How can a small helical protein grip a surface that mixes greasy side chains with charges and loop backbone? Hydrophobic groups favor burial, while polar groups need new partners when they give up water. This site on a DUF1802 family protein from Alicyclobacillaceae, formed mostly by loops with some helix, poses both problems to an 84-residue minibinder.

The target sequence: MSVSFRSFSVDVHSPHLPVKEVALKEWAVCIEGIAAGDQTVLIRKGGITEETREFRLEEQSFYLYPTYEHQRADLIKPGYQDVLAKTLEGRELPPKQVTITHVGHVTDDIVIKDDAELLKKFDAYHVMTHNYAEERLNWQSDRPLHILLLRAYRLTNPKTIDVSADYTGCKSWITLADPIHDTDLEPVISTERYEELREEILRSVGLWHEHDPRAKHGSHS

The starting binder: MDIKKVIKHIKELIKLFKENEKEIPYNKKLFKFFKKEIDLLWKVFYDYLDKFEKEDKKKFYFYFDKFEFLFLAGELKYQKVQKQ

Here is the predicted structure of the unmutated complex.
């Protein structure tokens, strides 16, 4: 069996800010796709040997941290090339500041070990080319690929932060030095639309099963 | 592979790219030269970098990220010019 699967209990109606200030680095152009409602999955390779980038059960929510280095035009769909170009305007590397605009809540983690045909079933749900997923699957092929189904929320009051030396380097997960507060969260797409996409994706890969439709609120009060 | 030589080469590529930045979108041979160089550096990144000392890797990342960012901006301009 080349695929495994986990679903998480997530209250998609009453989201909350990540309490541990955990952020996931993602290409700025992909965050723009998420912000537009054009992307509902993340494609991630398992942890690097020197760093454990395990998805923690109690921290299925995280900030999206935009990265500008290593974006590749040949791995982005034609319709997002102008968006990619816009992410570069007026910037120099390393950036002195970045703006945190979104939070992601993962509802499902699909683990793929060696099935390239299965990757095609996710092509409609992200702004990268098929080659993006295939390159990641084949890189360090003894490590599985993770497809994360993500409910995204925008910060109504985005936070510009200074880039710390701790945020740089070849690591995916960081902890922000200062808490983000004084903001609400607004969903990028409706709950109904997200659940429709989620069901569609899971059915396409043979993983759909009955799920409790009741969203969990953050408290029992 | 001599990573210190690679890092020195990247520094020279950055200088050369900046000196020619306005011409690159309009000069196919010049663009293809830098394209070949970035492709070779991606190979170093994926295939060889894990074999080097931490400080050399950090230096490589610093200069490679700078060059790659410049190249991407130039590549997008080149593509736009070619479509006209």
């Amino acid at each position: 069996m080349s695929v495994s699967f986990r679903s998480f209990s997530v209250d998609v109606h009453s989201p909350h800010l990540p309490v541990k200030e955990v952020a996931l680095k993602e290409w700025a152009v992909c965050i723009e796709g998420i912000a537009a409602g054009d992307q509902t999955v993340l494609i991630r390779k398992g942890g690097i040997t020197e760093e454990t980038r395990e998805f923690r059960l109690e921290e299925q929510s995280f900030y999206l941290y935009p990265t500008y280095e290593h974006q590749r035009a040949d791995l982005i769909k034609p319709g997002y090339q102008d968006v990619l170009a816009k992410t570069l305007e007026g910037r120099e590397l390393p950036p002195k500041q970045v703006t945190i605009t979104h939070v992601g809540h993962v509802t499902d983690d699909i683990v793929i070990k060696d099935d390239a045909e299965l990757l095609k079933k996710f092509d409609a749900y992200h702004v990268m080319t098929h080659n993006y997923a295939e390159e990641r699957l084949n890189w360090q092929s003894d490590r599985p690929l993770h497809i994360l189904l993500l409910r995204a929320y925008r910060l109504t009051n985005p936070k510009t932060i200074d880039v710390s030396a701790d945020y740089t380097g070849c690591k995916s997960w960081i902890t922000l030095a200062d808490p983000i507060h004084d903001t609400d969260l607004e969903p990028v797409i409706s709950t109904e639309r997200y659940e429709e996409l989620r069901e569609e994706i899971l059915r396409s890969v043979g993983l759909w099963h009955e799920h409790d439709p009741r969203a969990k609120h953050g408290s029992h009060s | 592979m001599d990573i210190k030589k690679v890092i020195k080469h990247i520094k020279e590529l950055i200088k050369l790219f900046k000196e020619n930045e306005k011409e690159i979108p309009y000069n196919k041979k010049l663009f293809k030269f830098f394209k070949k160089e970035i492709d070779l550096l991606w190979k170093v990144f994926y295939d060889y970098l894990d074999k080097f000392e931490k400080e050399d890797k950090k230096k490589f990342y610093f200069y490679f990220d700078k060059f790659e960012f410049l190249f991407l901006a130039g590549e997008l301009k080149y593509q736009k010019v070619q479509k006209q």

All structures and binding effects here are inferred by computation, not observed. Each design makes its substitutions in the best binder so far and is compared with it.

How do F64->L, L72->R and Q79->Y together look for binding? Prediction: very poor; binding deteriorates sharply. On the binder's third helix, L72 packs against target Q71, A73, L84 and L88, while F64 and Q79 only graze the target. The variant has no reliable pose. A charge in that largely greasy patch is a plausible cause, though no substitution is isolated.

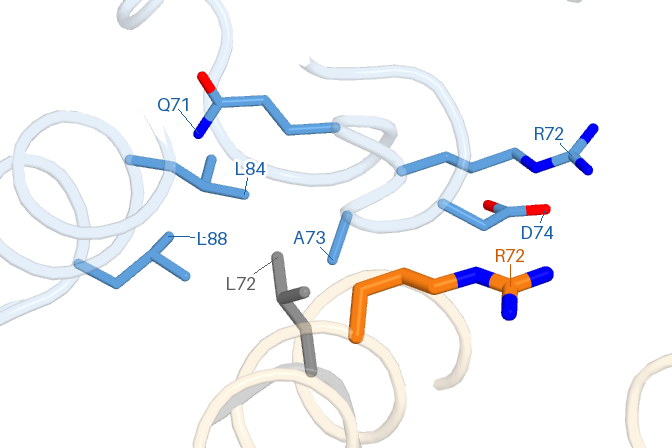
L72->R near target Q71, A73, L84 and L88, with the old side chain gray, the new one orange and target residues blue. In every panel, a dashed line is a polar contact in that particular model; the discussion ignores those that don't recur across predictions.

Say we engineer Y46->F, F69->S and A73->V into the binder. Gain, loss, or no real change? Prediction: a large loss, with no dependable pose. Binder Y46, on the second helix, rests on target W139, and binder A73 skims target L88. Binder F69, on the third, packs against target Y68, L88, R91 and L93. Serine cannot fill that space, which may be the main cost.

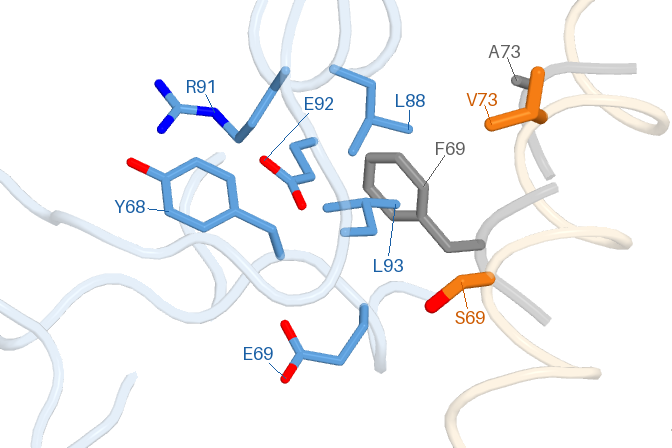
F69->S and A73->V near target Y68, L88, R91 and L93.

Do Y46->E, D50->E and E68->L render the binder less effective? Prediction: yes, less effective, and its placement is uncertain. The substitutions remove the ring lying on target W139, lengthen an acid near target Q140, and take away binder E68's means of hydrogen bonding to the backbone of target H70. Any of these could contribute.

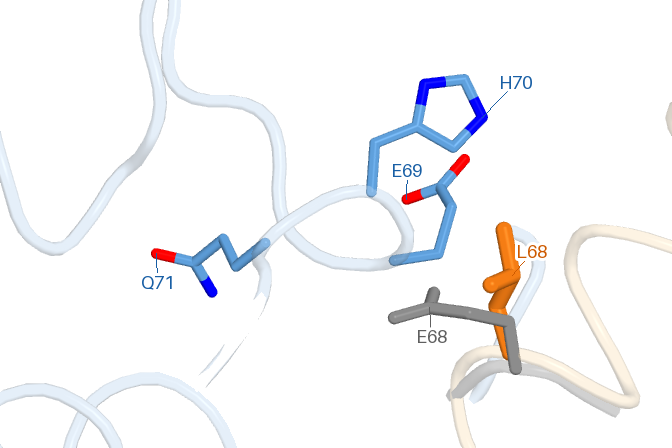
E68->L beside target E69, H70 and Q71.

Is the effect of F62->Y, E68->Y and L72->N on affinity positive, negative, or null? Prediction: strongly negative, with no trustworthy pose. Binder F62 only brushes target P94. Likelier culprits are a bulky ring replacing the acid bonded to target H70, and a polar amide replacing the leucine against target L84 and L88.

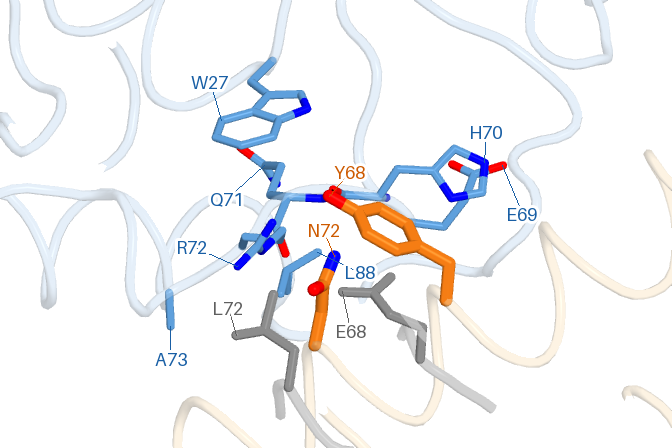
L72->N and E68->Y near target H70, Q71, A73 and L88.

True or false: D50->M makes the binder weaker. Prediction: true, it becomes weaker and has no clear pose. Binder D50, on the second helix, hardly meets target Q140, so its contacts do not explain the loss.

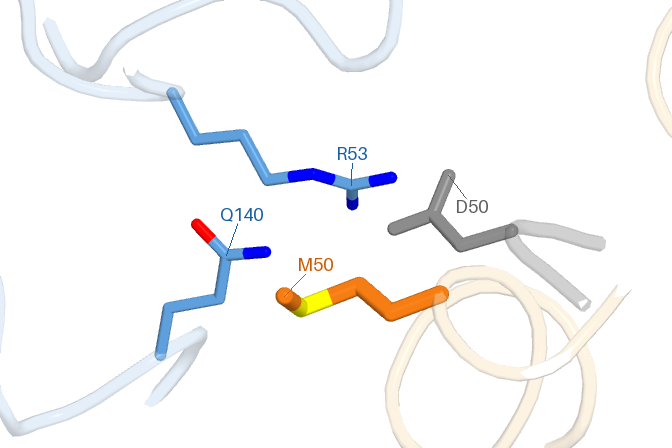
D50->M near target R53 and Q140.

How does F69->Y look for binding? Prediction: very poor; binding falls steeply and the pose is unsettled. Tyrosine adds just a hydroxyl to the binder ring nestled among target Y68, L88, R91 and L93. The pocket may lack either the room or a hydrogen-bond partner for it.

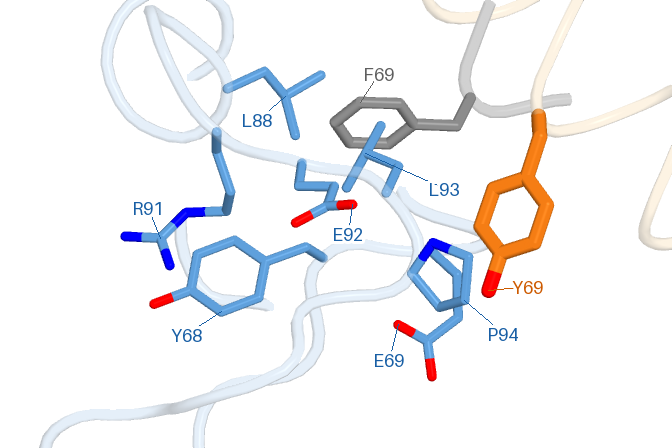
F69->Y among target Y68, L88, R91 and L93.

Say we introduce L76->Y. Gain, loss, or no real change in binding? Prediction: a large loss, with no reliable placement. Binder L76, one helical turn beyond L72, lies against L84 and A85 on a target helix. That close fit probably suits a compact aliphatic group better than a long, polar-tipped ring.

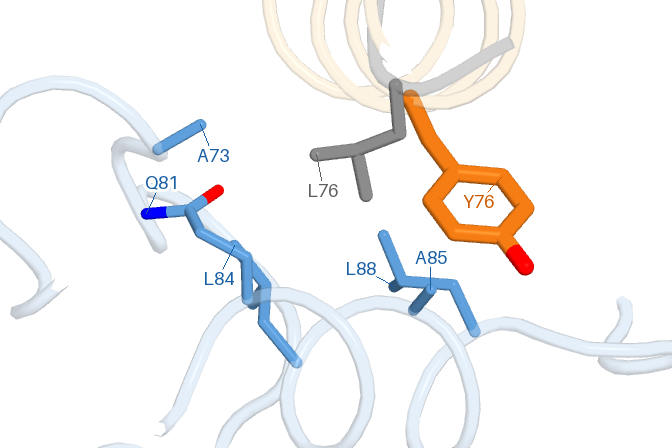
L76->Y beside target Q81, L84 and A85.

Does D50->H render the binder less effective? Prediction: yes, much less effective, with its pose in doubt. The binder aspartate's faint contact with target Q140 again explains little. Histidine and methionine are both larger and lack its negative charge, which might matter with target R53 nearby.

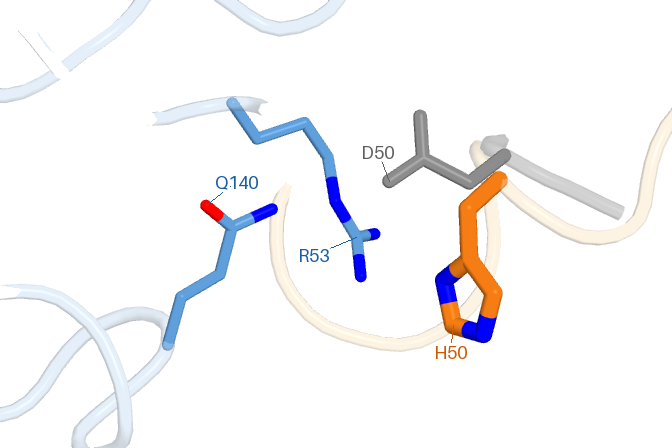
D50->H near target R53 and Q140.

Is the effect of F69->K on affinity positive, negative, or null? Prediction: strongly negative, with no convincing pose. Lysine trades the binder's flat ring for a flexible chain and brings a positive charge toward target L88, L93 and R91. Together with the tyrosine result, this suggests a pocket that wants a wholly nonpolar occupant.

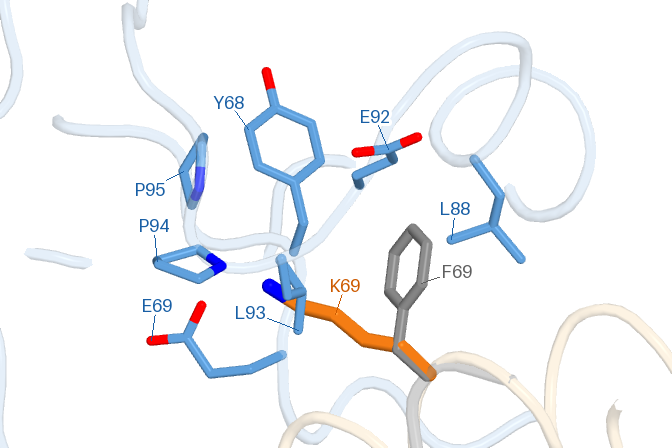
F69->K, overlaid on the earlier design's pose, near target Y68, L88 and L93.

True or false: D65->G makes the binder weaker. Prediction: false, it becomes much stronger. Binder D65, on the third helix, hydrogen bonds to target H70 but also presses against target E69, putting two negative charges together. Glycine only grazes these residues, and relief from repulsion and crowding probably outweighs the lost bond.

The surrounding contacts shift too. Binder Y46 gains a hydrogen bond to target E135, and binder Y61 packs on target G169. Binder E68 now bonds to target H70 itself instead of its backbone, while binder F45 loses contact with that histidine. This becomes the best design so far, and G65 is carried forward.

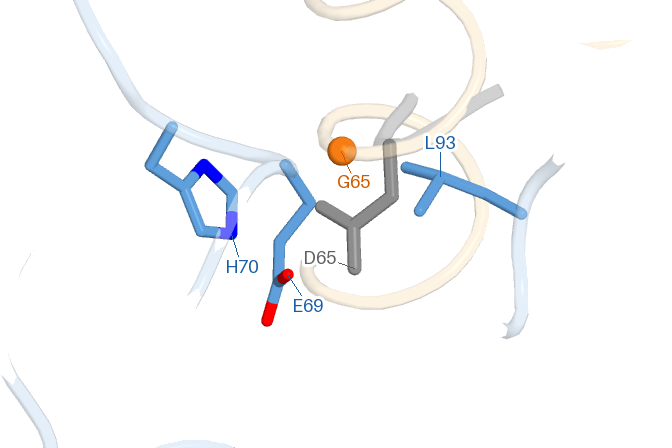
D65->G beside target E69, H70 and L93.

How do D50->N, E68->Q and L72->A look for binding? Prediction: very poor; binding drops sharply, with no dependable pose. Binder D50 and E68 now hydrogen bond to target Q140 and H70, respectively. Amides could keep such bonds but lose the charges, and alanine gives up most of the leucine's reach toward target L84 and L88. The costs cannot be separated.

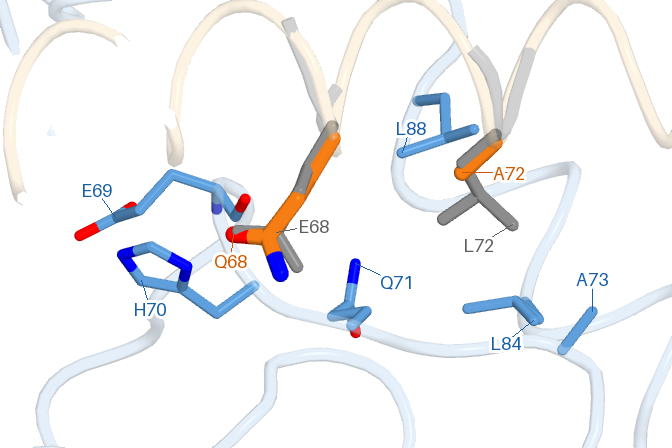
L72->A and E68->Q, overlaid on the earlier design's pose, near target H70, Q71, L84 and L88.

Say we engineer in Y61->R, E75->L and L76->M. Gain, loss, or no real change in binding? Prediction: a large loss, and the pose is uncertain. Binder Y61, on the third helix, bonds to target H70 and packs against it, G169 and C170. Arginine may cover that surface poorly, and methionine may fit target L84 and A85 less snugly than leucine. Binder E75 merely skims target A73.

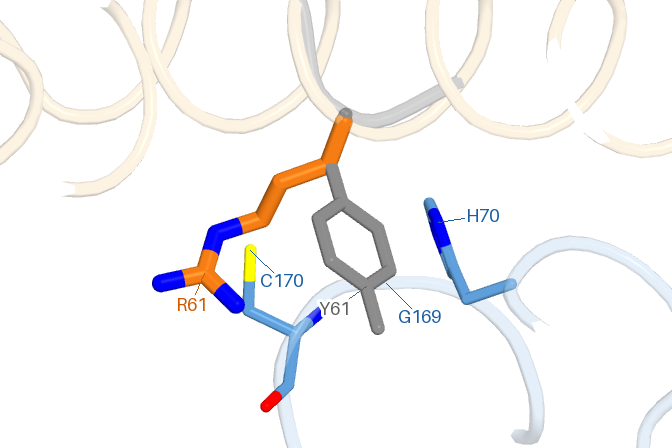
Y61->R, overlaid on the earlier design's pose, near target H70, G169 and C170.

Do K57->R, Y61->F and E68->N render the binder less effective? Prediction: no, far more effective. Binder position 57 makes no lasting target contact with either residue. Binder F61 keeps the tyrosine's packing and forms a backbone hydrogen bond to target H70, as binder G65 now does too. Binder N68 exchanges the glutamate's contacts with H70 for hydrogen bonds to the backbone of target E69 and Q71.

A short, neutral amide can both donate and accept hydrogen bonds, which plausibly suits this loop, though no single substitution can claim the gain. All three are carried forward with G65 as the best design so far.

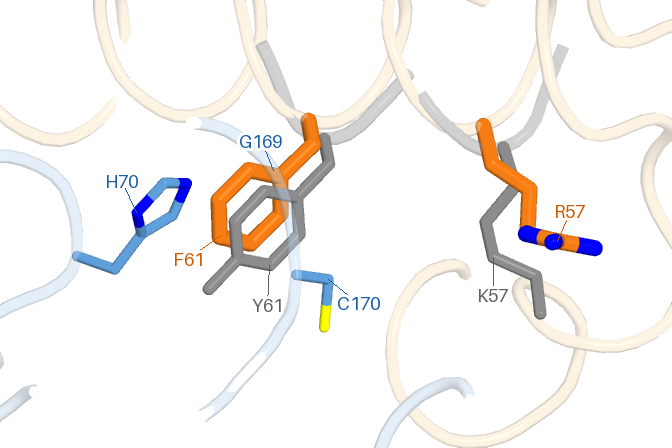
Y61->F and K57->R, with target H70, G169 and C170.

Is the effect of N68->I on affinity positive, negative, or null? Prediction: strongly negative, with no reliable pose. Isoleucine is similar in size to the binder's asparagine, but its branched hydrocarbon cannot bond to the backbone of target E69 and Q71. It probably leaves those polar groups covered and unpaired.

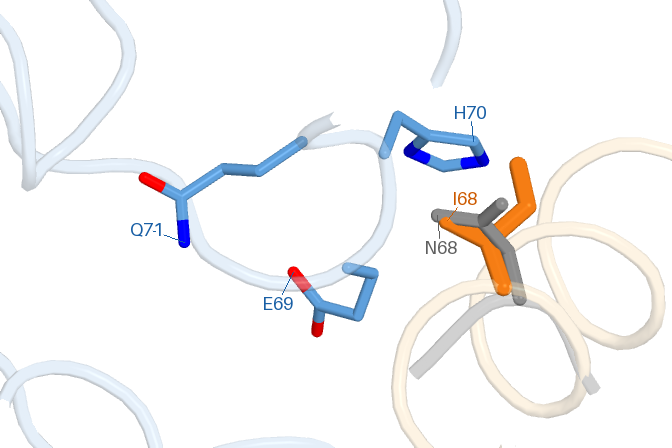
N68->I, overlaid on the earlier design's pose, beside target E69, H70 and Q71.

True or false: I38->V makes the binder weaker. Prediction: false; its binding barely shifts. Neither side chain at this second-helix position keeps in contact with the target. Binder F64 loses its packing on target H70 at no evident cost. The substitution is not kept.

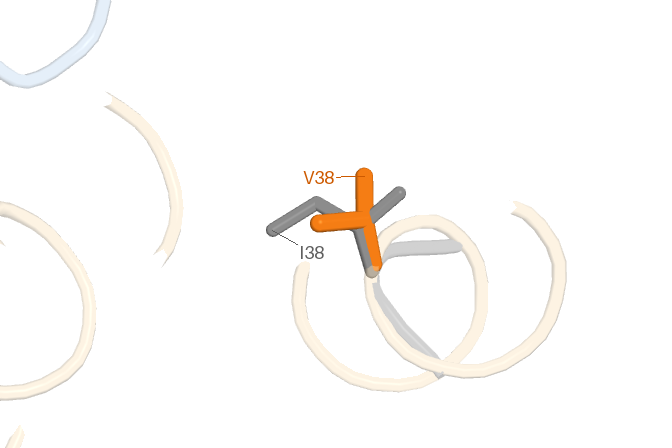
I38->V, with no target residue close enough to be drawn.

How does K66->Q look for binding? Prediction: unremarkable, with binding about the same. Binder K66, on the third helix, has no steady partner, whereas glutamine packs on target L93. Binder D50 gains a salt bridge to target R53, while binder Y46 loses a hydrogen bond to target R72. These changes may offset one another, and K66 stays.

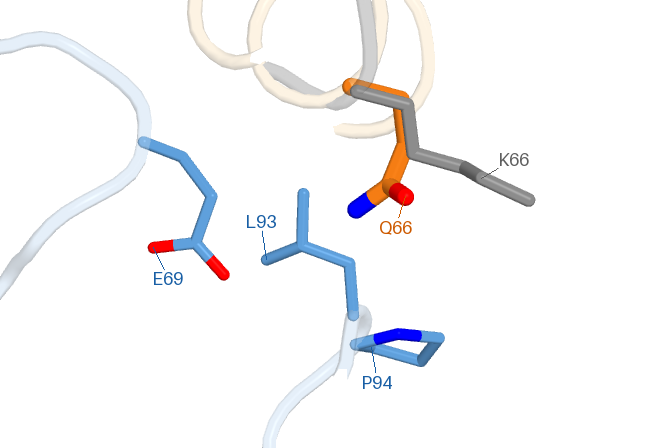
K66->Q near target E69, L93 and P94.

The best design overall combines K57->R, Y61->F, D65->G and E68->N. It is predicted to bind far better than the starting binder, with a confidently modelled interface.

Its sequence: MDIKKVIKHIKELIKLFKENEKEIPYNKKLFKFFKKEIDLLWKVFYDYLDKFEKEDRKKFFFYFGKFNFLFLAGELKYQKVQKQ

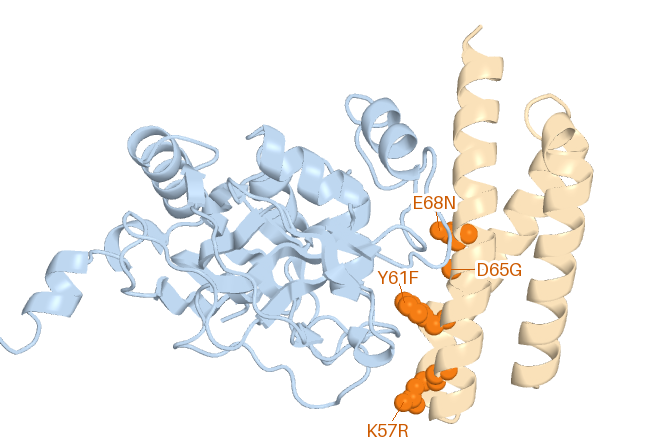
The whole final complex, target pale blue and binder pale orange, with side chains that differ from the start as orange spheres.

What does this target want? The predictions favor a nonpolar ridge on the binder's third helix: phenylalanine at 69 against target Y68, L88, R91 and L93, and leucines at 72 and 76 along the target helix bearing L84. Around target H70, they favor glycine at binder 65, a ring at 61 and a short hydrogen-bonding amide at 68. On the binder's second helix, W42 packs on target H70 and R72, Y46 lies on target W139 and bonds to E135, and D50 bonds to target Q140.

The predictions argue against an acid at binder 65 beside target E69, a hydroxyl or charge at binder 69, a bulky ring at 76, a hydrocarbon at 68, and replacing the aspartate at 50. Keeping leucine at 72 also looks prudent, although it is only ever changed alongside other positions.